# Nanobody variants against 6-carboxy-5,6,7,8-tetrahydropterin synthase

Target, 6-carboxy-5,6,7,8-tetrahydropterin synthase from Pseudomonadota: MTLSITKEFRFDAAHFLPTAPKGHPNSRMHGHSFTAAVTLAGAPDPAKGWIRDFADVDAAVADLRARLDHHLLNEIKGLELPTLERLARFIFDELKGALPEIAYVTVSRHSLGESATYRRA

Starting nanobody, numbered sequentially along the chain: EVQLVESGGGLVQPGGSLRLSCAASGFESGKYLMSWVRQAPGKGLEWVATISGHGTFTDYVDSVKGRFTISRDNAKKSLYLQMNSLRAEDTAVYYCAKIFIYVISSEYRGQGTLVTVSS

All structures and outcomes here are model predictions, untested by experiment.

## CDR2 and the surface around target L72 and E75

Problem 1. Does predicted binding survive the nanobody mutation F57→Q intact?

Solution. Yes, and it is predicted to improve. Both side chains rest against target F16, M29 and L72, so the contacts alone do not explain the gain. Flexible, polar glutamine may suit this spot better than a rigid ring. This variant becomes the working design, the basis for further mutations and comparisons.

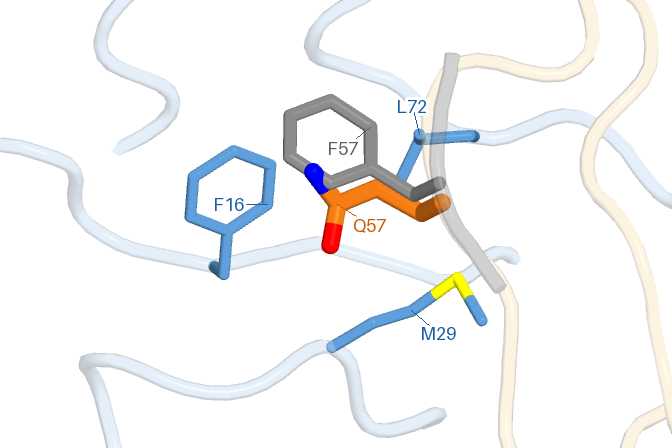
F57→Q beside target F16, M29 and L72, with the old side chain gray, the new one orange and target residues blue. These views use one predicted model apiece and draw its polar contacts as dashes; the text counts only contacts that most of the models share.

Problem 2. Determine whether the G53→K variant retains, exceeds or falls short of the working design's predicted binding.

Solution. It falls far short in the model and is discarded. Binder G53 hydrogen-bonds through its backbone to target E75, whereas the lysine variant cannot be placed reliably. Such a close backbone approach may leave no room for a long side chain, even one whose charge complements glutamate.

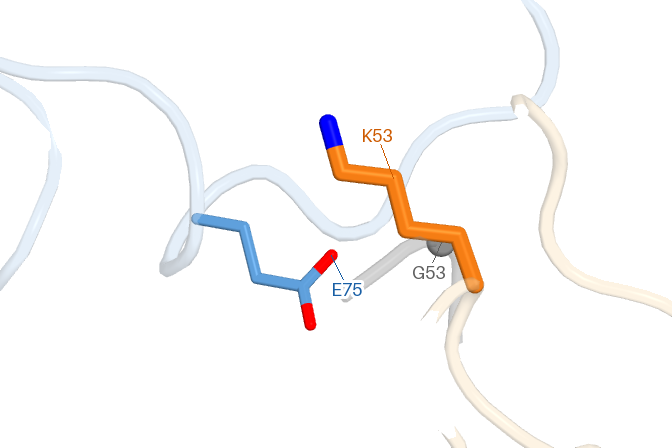
G53→K beside target E75.

Problem 3. Is predicted binding diminished in the S52→N variant?

Solution. Yes, it is predicted to be greatly diminished. Binder S52 touches target L72 and hydrogen-bonds to E75; with asparagine, no dependable complex emerges. An amide can also donate hydrogen bonds, so size or geometry is the likelier problem. Serine stays.

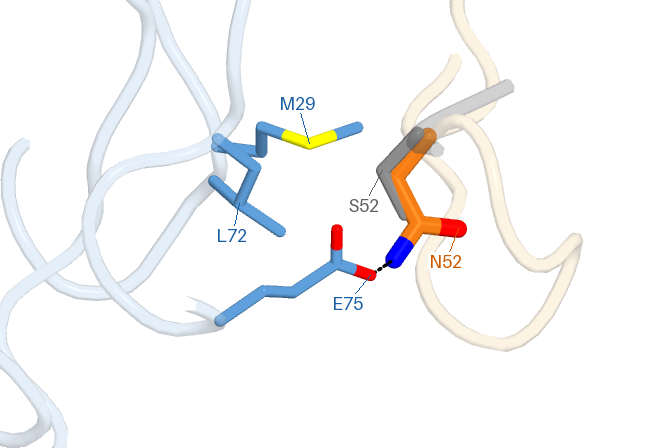
S52→N beside target M29, L72 and E75.

Problem 4. Do S52→T and G53→Q together improve predicted binding?

Solution. No, computed binding is much worse, and neither is kept. Both original residues hydrogen-bond to target E75, and their replacement leaves the binding arrangement uncertain. Added bulk may crowd the glutamate, though neither mutation can be blamed individually.

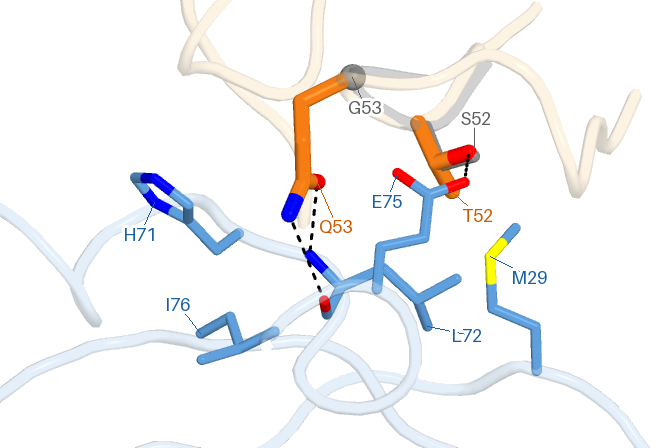
S52→T and G53→Q with target M29, H71, L72, E75 and I76.

## CDR1 and CDR2 near target H70 and M29

Problem 5. Does predicted binding survive L33→E intact?

Solution. No, it is expected to weaken sharply. Binder L33 lies against target A14, H70 and H71, and shares a main-chain hydrogen bond with H70. The glutamate variant has no trustworthy placement, plausibly because burying a charge here is costly. Leucine stays.

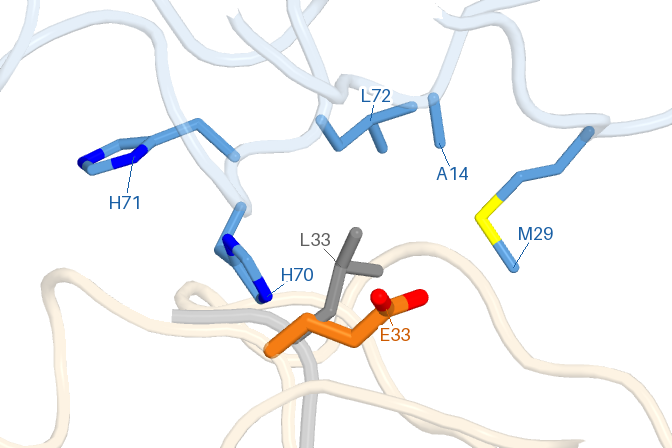
L33→E overlaid on the earlier design's pose, with target A14, M29, H70, H71 and L72.

Problem 6. Determine how T58→V compares with the working design in predicted binding.

Solution. It retains about the same predicted binding. Either residue only grazes target M29, which suggests that exchanging a hydroxyl for a methyl matters little here. Binder K31 loses its backbone hydrogen bond to target H71 without evident cost. The working design keeps threonine.

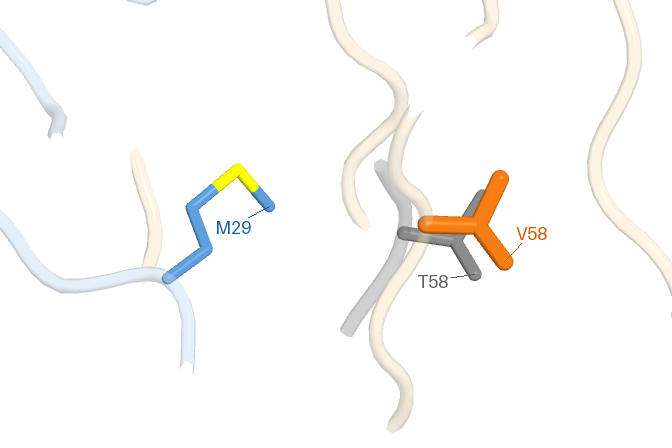
T58→V beside target M29.

Problem 7. Is predicted binding diminished by H54→K with Q57→Y?

Solution. Yes, the model finds it diminished. Lysine preserves the contacts with target E75 and adds a hydrogen bond to its backbone, while tyrosine meets the same partners as glutamine. Target H70 loses side-on packing with binder L33 and gains contact with binder F100, which leaves target H32. Restoring a ring at binder position 57 may be unfavorable, as the earlier phenylalanine suggests, but the pair does not isolate this. Both are dropped.

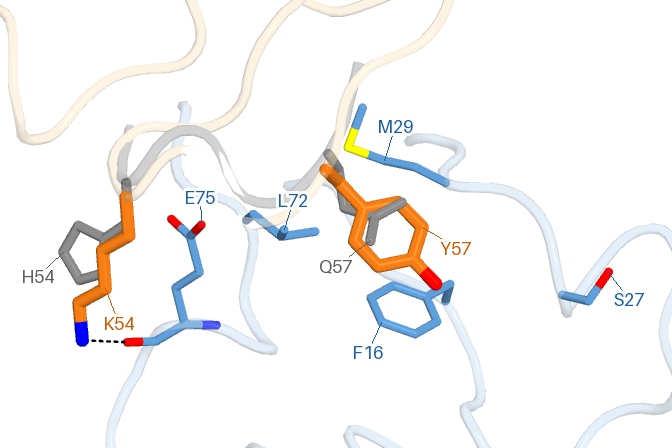
H54→K and Q57→Y with target F16, S27, M29, L72 and E75.

## The loops facing target H30, H70 and H71

Problem 8. Do Y32→H and I99→G improve predicted binding?

Solution. Yes, computed binding goes up, and both join the working design. Histidine keeps tyrosine's packing against target H70 and H71, while binder position 99 only brushes target H70 before and after. The gain comes despite binder K31 losing target H71 and binder F100 losing target H32. A smaller ring or a more flexible CDR3 could help, but the contacts give no clear explanation.

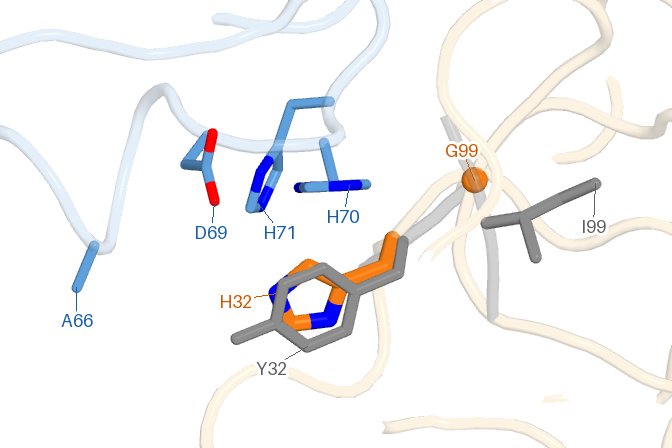
Y32→H and I99→G with target A66, D69, H70 and H71.

Problem 9. Does predicted binding survive E28→T with I101→F intact?

Solution. Yes, and the prediction improves. In the working design, I101 has no persistent contact, whereas phenylalanine settles against target M29 and H30. Binder position 28 has no lasting contact either way. The larger ring's reach is a plausible cause, though removing the glutamate's charge could contribute. Both mutations are carried forward.

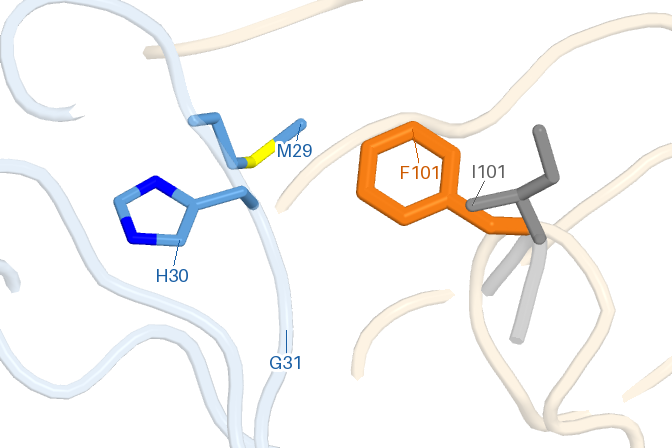
I101→F beside target M29, H30 and G31.

Problem 10. Determine whether H32→Y with H54→K retains, exceeds or falls short of the working design's predicted binding.

Solution. It is predicted to fall short. Tyrosine adds a hydrogen bond to the backbone of target A66, lysine adds one to that of target E75, and binder K31 regains its bond to target H71. However, binder K98, F100 and F101 lose packing against target H70, A14 and M29, respectively. The extra hydrogen bonds apparently do not compensate, and both histidines stay.

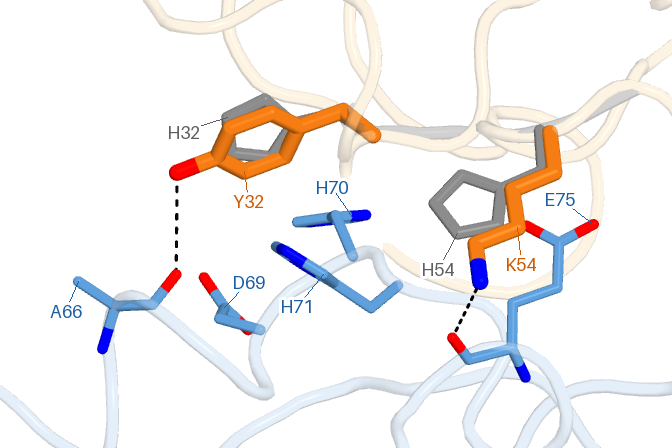
H32→Y and H54→K with target A66, D69, H70, H71 and E75.

Problem 11. Is predicted binding diminished by G99→N with F100→V?

Solution. Yes, modelled binding is diminished, and the pair is dropped. Asparagine, like glycine, hardly reaches target H70. Valine keeps target D12, A13, A14 and H70 but loses G31, perhaps because it is shorter than phenylalanine. Binder F101 and V103 also lose target M29 and D12, respectively, although binder L33 gains target A14.

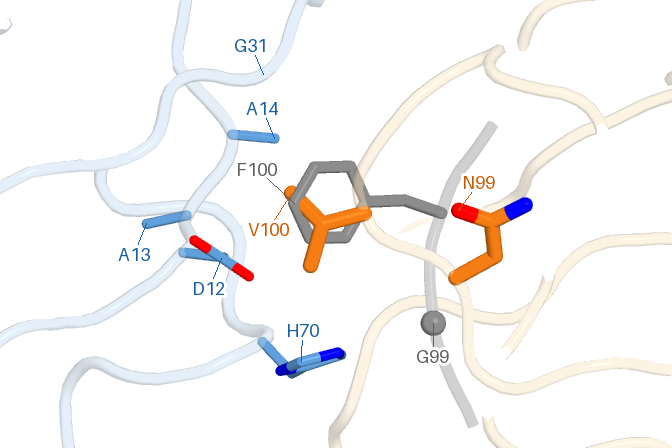
G99→N and F100→V with target D12, A13, A14, G31 and H70.

## Along the target from H70 to E75

Problem 12. Do L33→N and T56→H improve predicted binding?

Solution. No, expected binding is far worse. Asparagine keeps the main-chain bond to target H70 and adds a hydrogen bond to the L72 backbone, but of leucine's packing against H70, H71 and L72, only H71 remains. Histidine loses threonine's backbone and side-chain hydrogen bonds to target E75. Either loss could be serious, and neither mutation is kept.

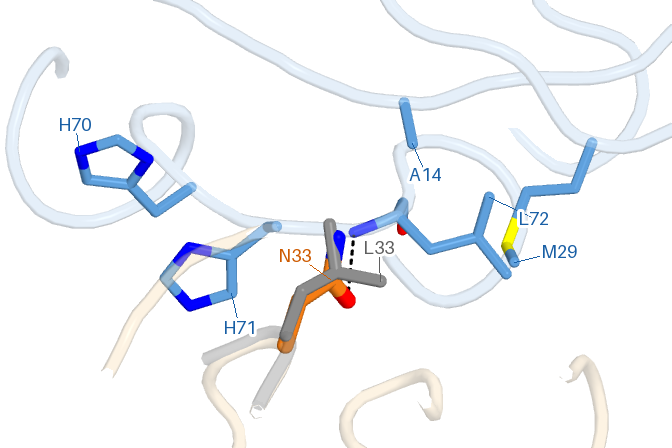
L33→N beside target A14, M29, H70, H71 and L72.

Problem 13. Does predicted binding survive H32→N with K98→N intact?

Solution. No, it weakens greatly in the model. Binder H32 lies against target H70 and H71, and binder K98 against target H70; the asparagines make only glancing or unsteady contact. The nanobody shifts, and its F100 loses target D12, A13 and H70. The ring and the long lysine chain may together brace the nanobody's orientation. Both stay.

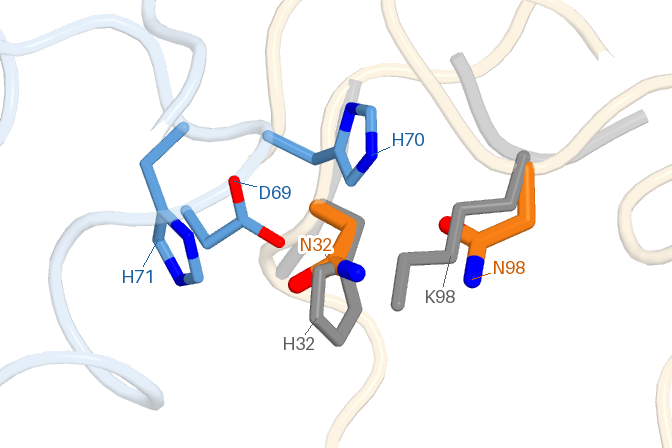
H32→N and K98→N with target D69, H70 and H71.

Problem 14. Determine how T56→R with F100→V compares with the working design in predicted binding.

Solution. Its computed binding falls short, so it is set aside. Despite its positive charge, arginine scarcely meets target E75, and threonine's hydrogen bonds disappear. Valine loses target A14 and G31, and binder F101 loses target M29. Target H70 gains a hydrogen bond from the binder V100 backbone and contact with binder V103, apparently too little to offset these losses.

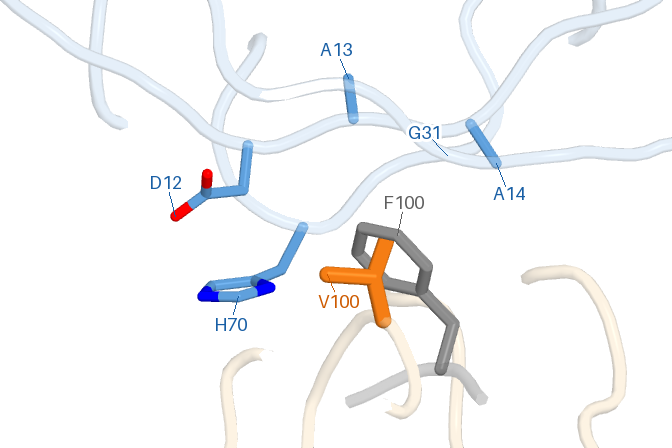
F100→V beside target D12, A13, A14, G31 and H70.

Problem 15. Is predicted binding diminished by Q57→M with K98→S?

Solution. Yes, the prediction is weaker. Methionine preserves contact with target F16, M29 and L72, but serine only skims target H70, which binder F100 also loses. Reduced packing around that histidine is a plausible cause, though methionine may share the responsibility. The working design is unchanged.

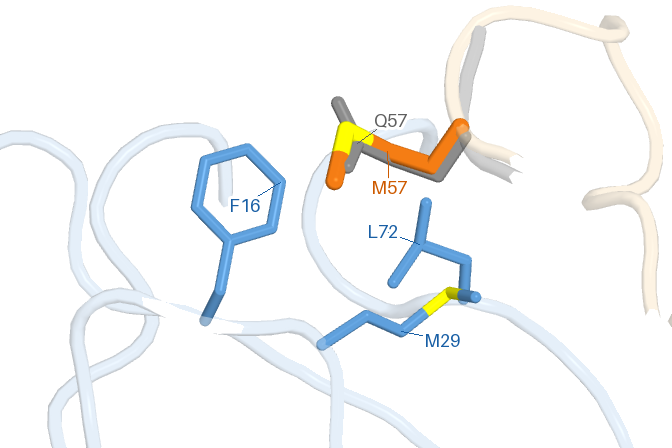
Q57→M beside target F16, M29 and L72.

## The rim and the target segment from D12 to F16

Problem 16. Do L33→V and V103→E improve predicted binding?

Solution. No, modelled binding is worse, and both are dropped. Valine at binder position 33 keeps leucine's partners, while the new glutamate largely loses contact with target D12, possibly through repulsion between the two acids. Binder F100 and F101 lose target H70 and M29, respectively, although binder T50 picks up that methionine.

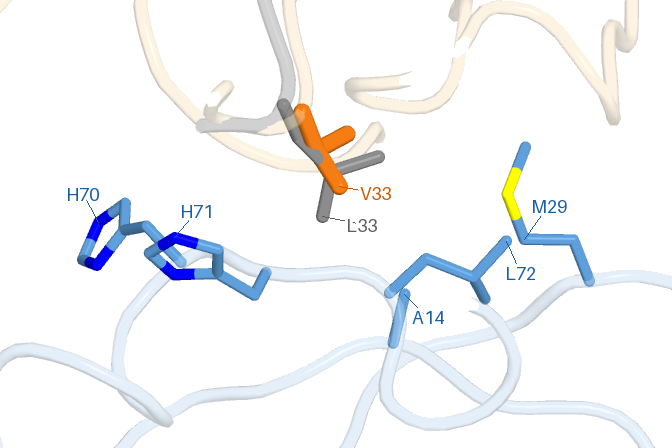
L33→V beside target A14, M29, H70, H71 and L72.

Problem 17. Does predicted binding survive S29→V intact?

Solution. No, it is predicted to weaken. Neither residue touches the target consistently, yet binder K98 loses target H70 and binder F101 loses target M29. The effect is presumably indirect, perhaps because branched valine changes the shape of CDR1. Serine stays.

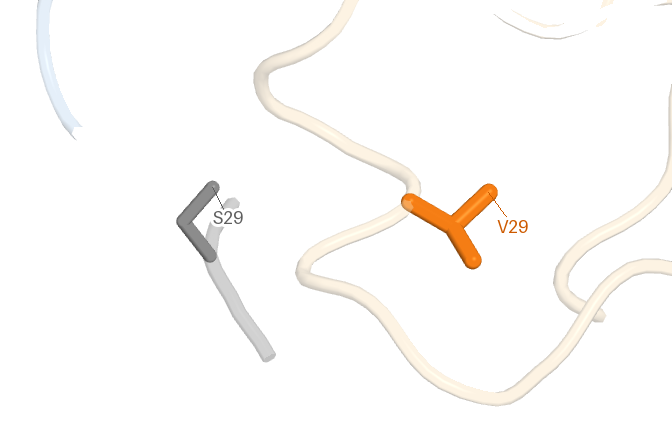
S29→V with the old binder overlaid on the new pose and no target residue near enough to draw.

Problem 18. Determine whether H54→K with Q57→L retains, exceeds or falls short of the working design's predicted binding.

Solution. It is expected to fall short and is not adopted. Lysine again adds a hydrogen bond to the target E75 backbone, and leucine keeps target F16, M29 and L72, so the contacts leave the decline unexplained. Every variant containing H54→K fares worse, but each carries a second mutation.

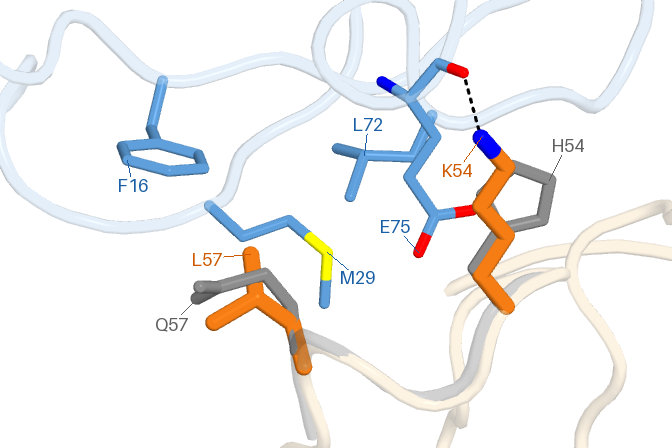
H54→K and Q57→L with target F16, M29, L72 and E75.

Problem 19. Is predicted binding diminished by F100→H with F101→L?

Solution. Yes, computed binding is diminished. Binder position 100 gives up target D12, A13, A14, G31 and H70 for M29 and H30, formerly the partners of binder F101, while leucine finds no stable contact. Binder L33 gains target A14 and binder V103 gains target H70. Two phenyl rings seem to cover these neighboring patches better, and both stay.

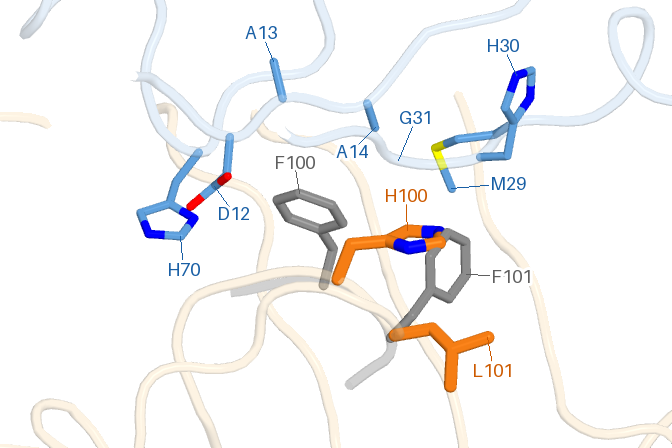
F100→H and F101→L with target D12, A13, A14, M29, H30, G31 and H70.

## The whole interface

The best design overall comes from Problem 9 and carries E28→T, Y32→H, F57→Q, I99→G and I101→F. Its predicted binding is far better than the starting nanobody's, and its interface is modelled with moderate confidence.

Final sequence: EVQLVESGGGLVQPGGSLRLSCAASGFTSGKHLMSWVRQAPGKGLEWVATISGHGTQTDYVDSVKGRFTISRDNAKKSLYLQMNSLRAEDTAVYYCAKGFFYVISSEYRGQGTLVTVSS

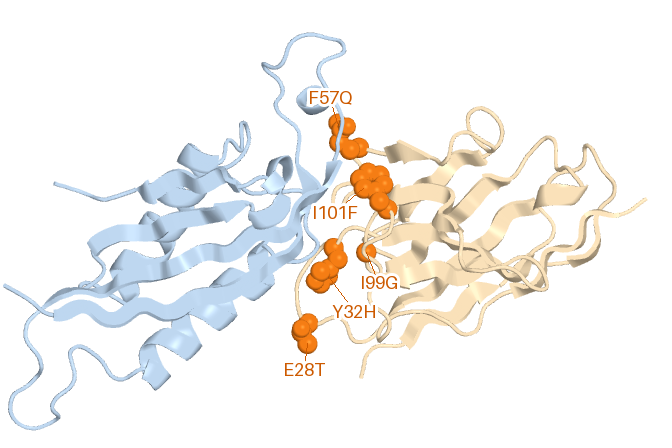
The final complex, with the target pale blue, the binder pale orange and side chains that differ from the start as orange spheres.

Around target E75, the predictions favor a compact hydrogen-bonding loop: small binder S52 and G53, the backbone of H54 and the hydroxyl of T56. Beside it, binder Q57 is preferred to phenylalanine against target F16, M29 and L72. Binder D59 forms a salt bridge with target R28, though no variant tests its value.

Along target H70 to L72, they favor a ring at binder position 32, hydrophobic L33 and long K98. In CDR3, they favor aromatic F100 against target D12 to A14 and aromatic F101 against target M29 and H30, with uncharged V103 alongside. Many of these preferences rest on paired mutations.

The predictions argue against bulk at binder positions 52 and 53, an acidic side chain at 33, and smaller residues at 98, 100 or 101. They also caution against trading packing for an extra hydrogen bond, or assuming that a positive side chain near target E75 will help.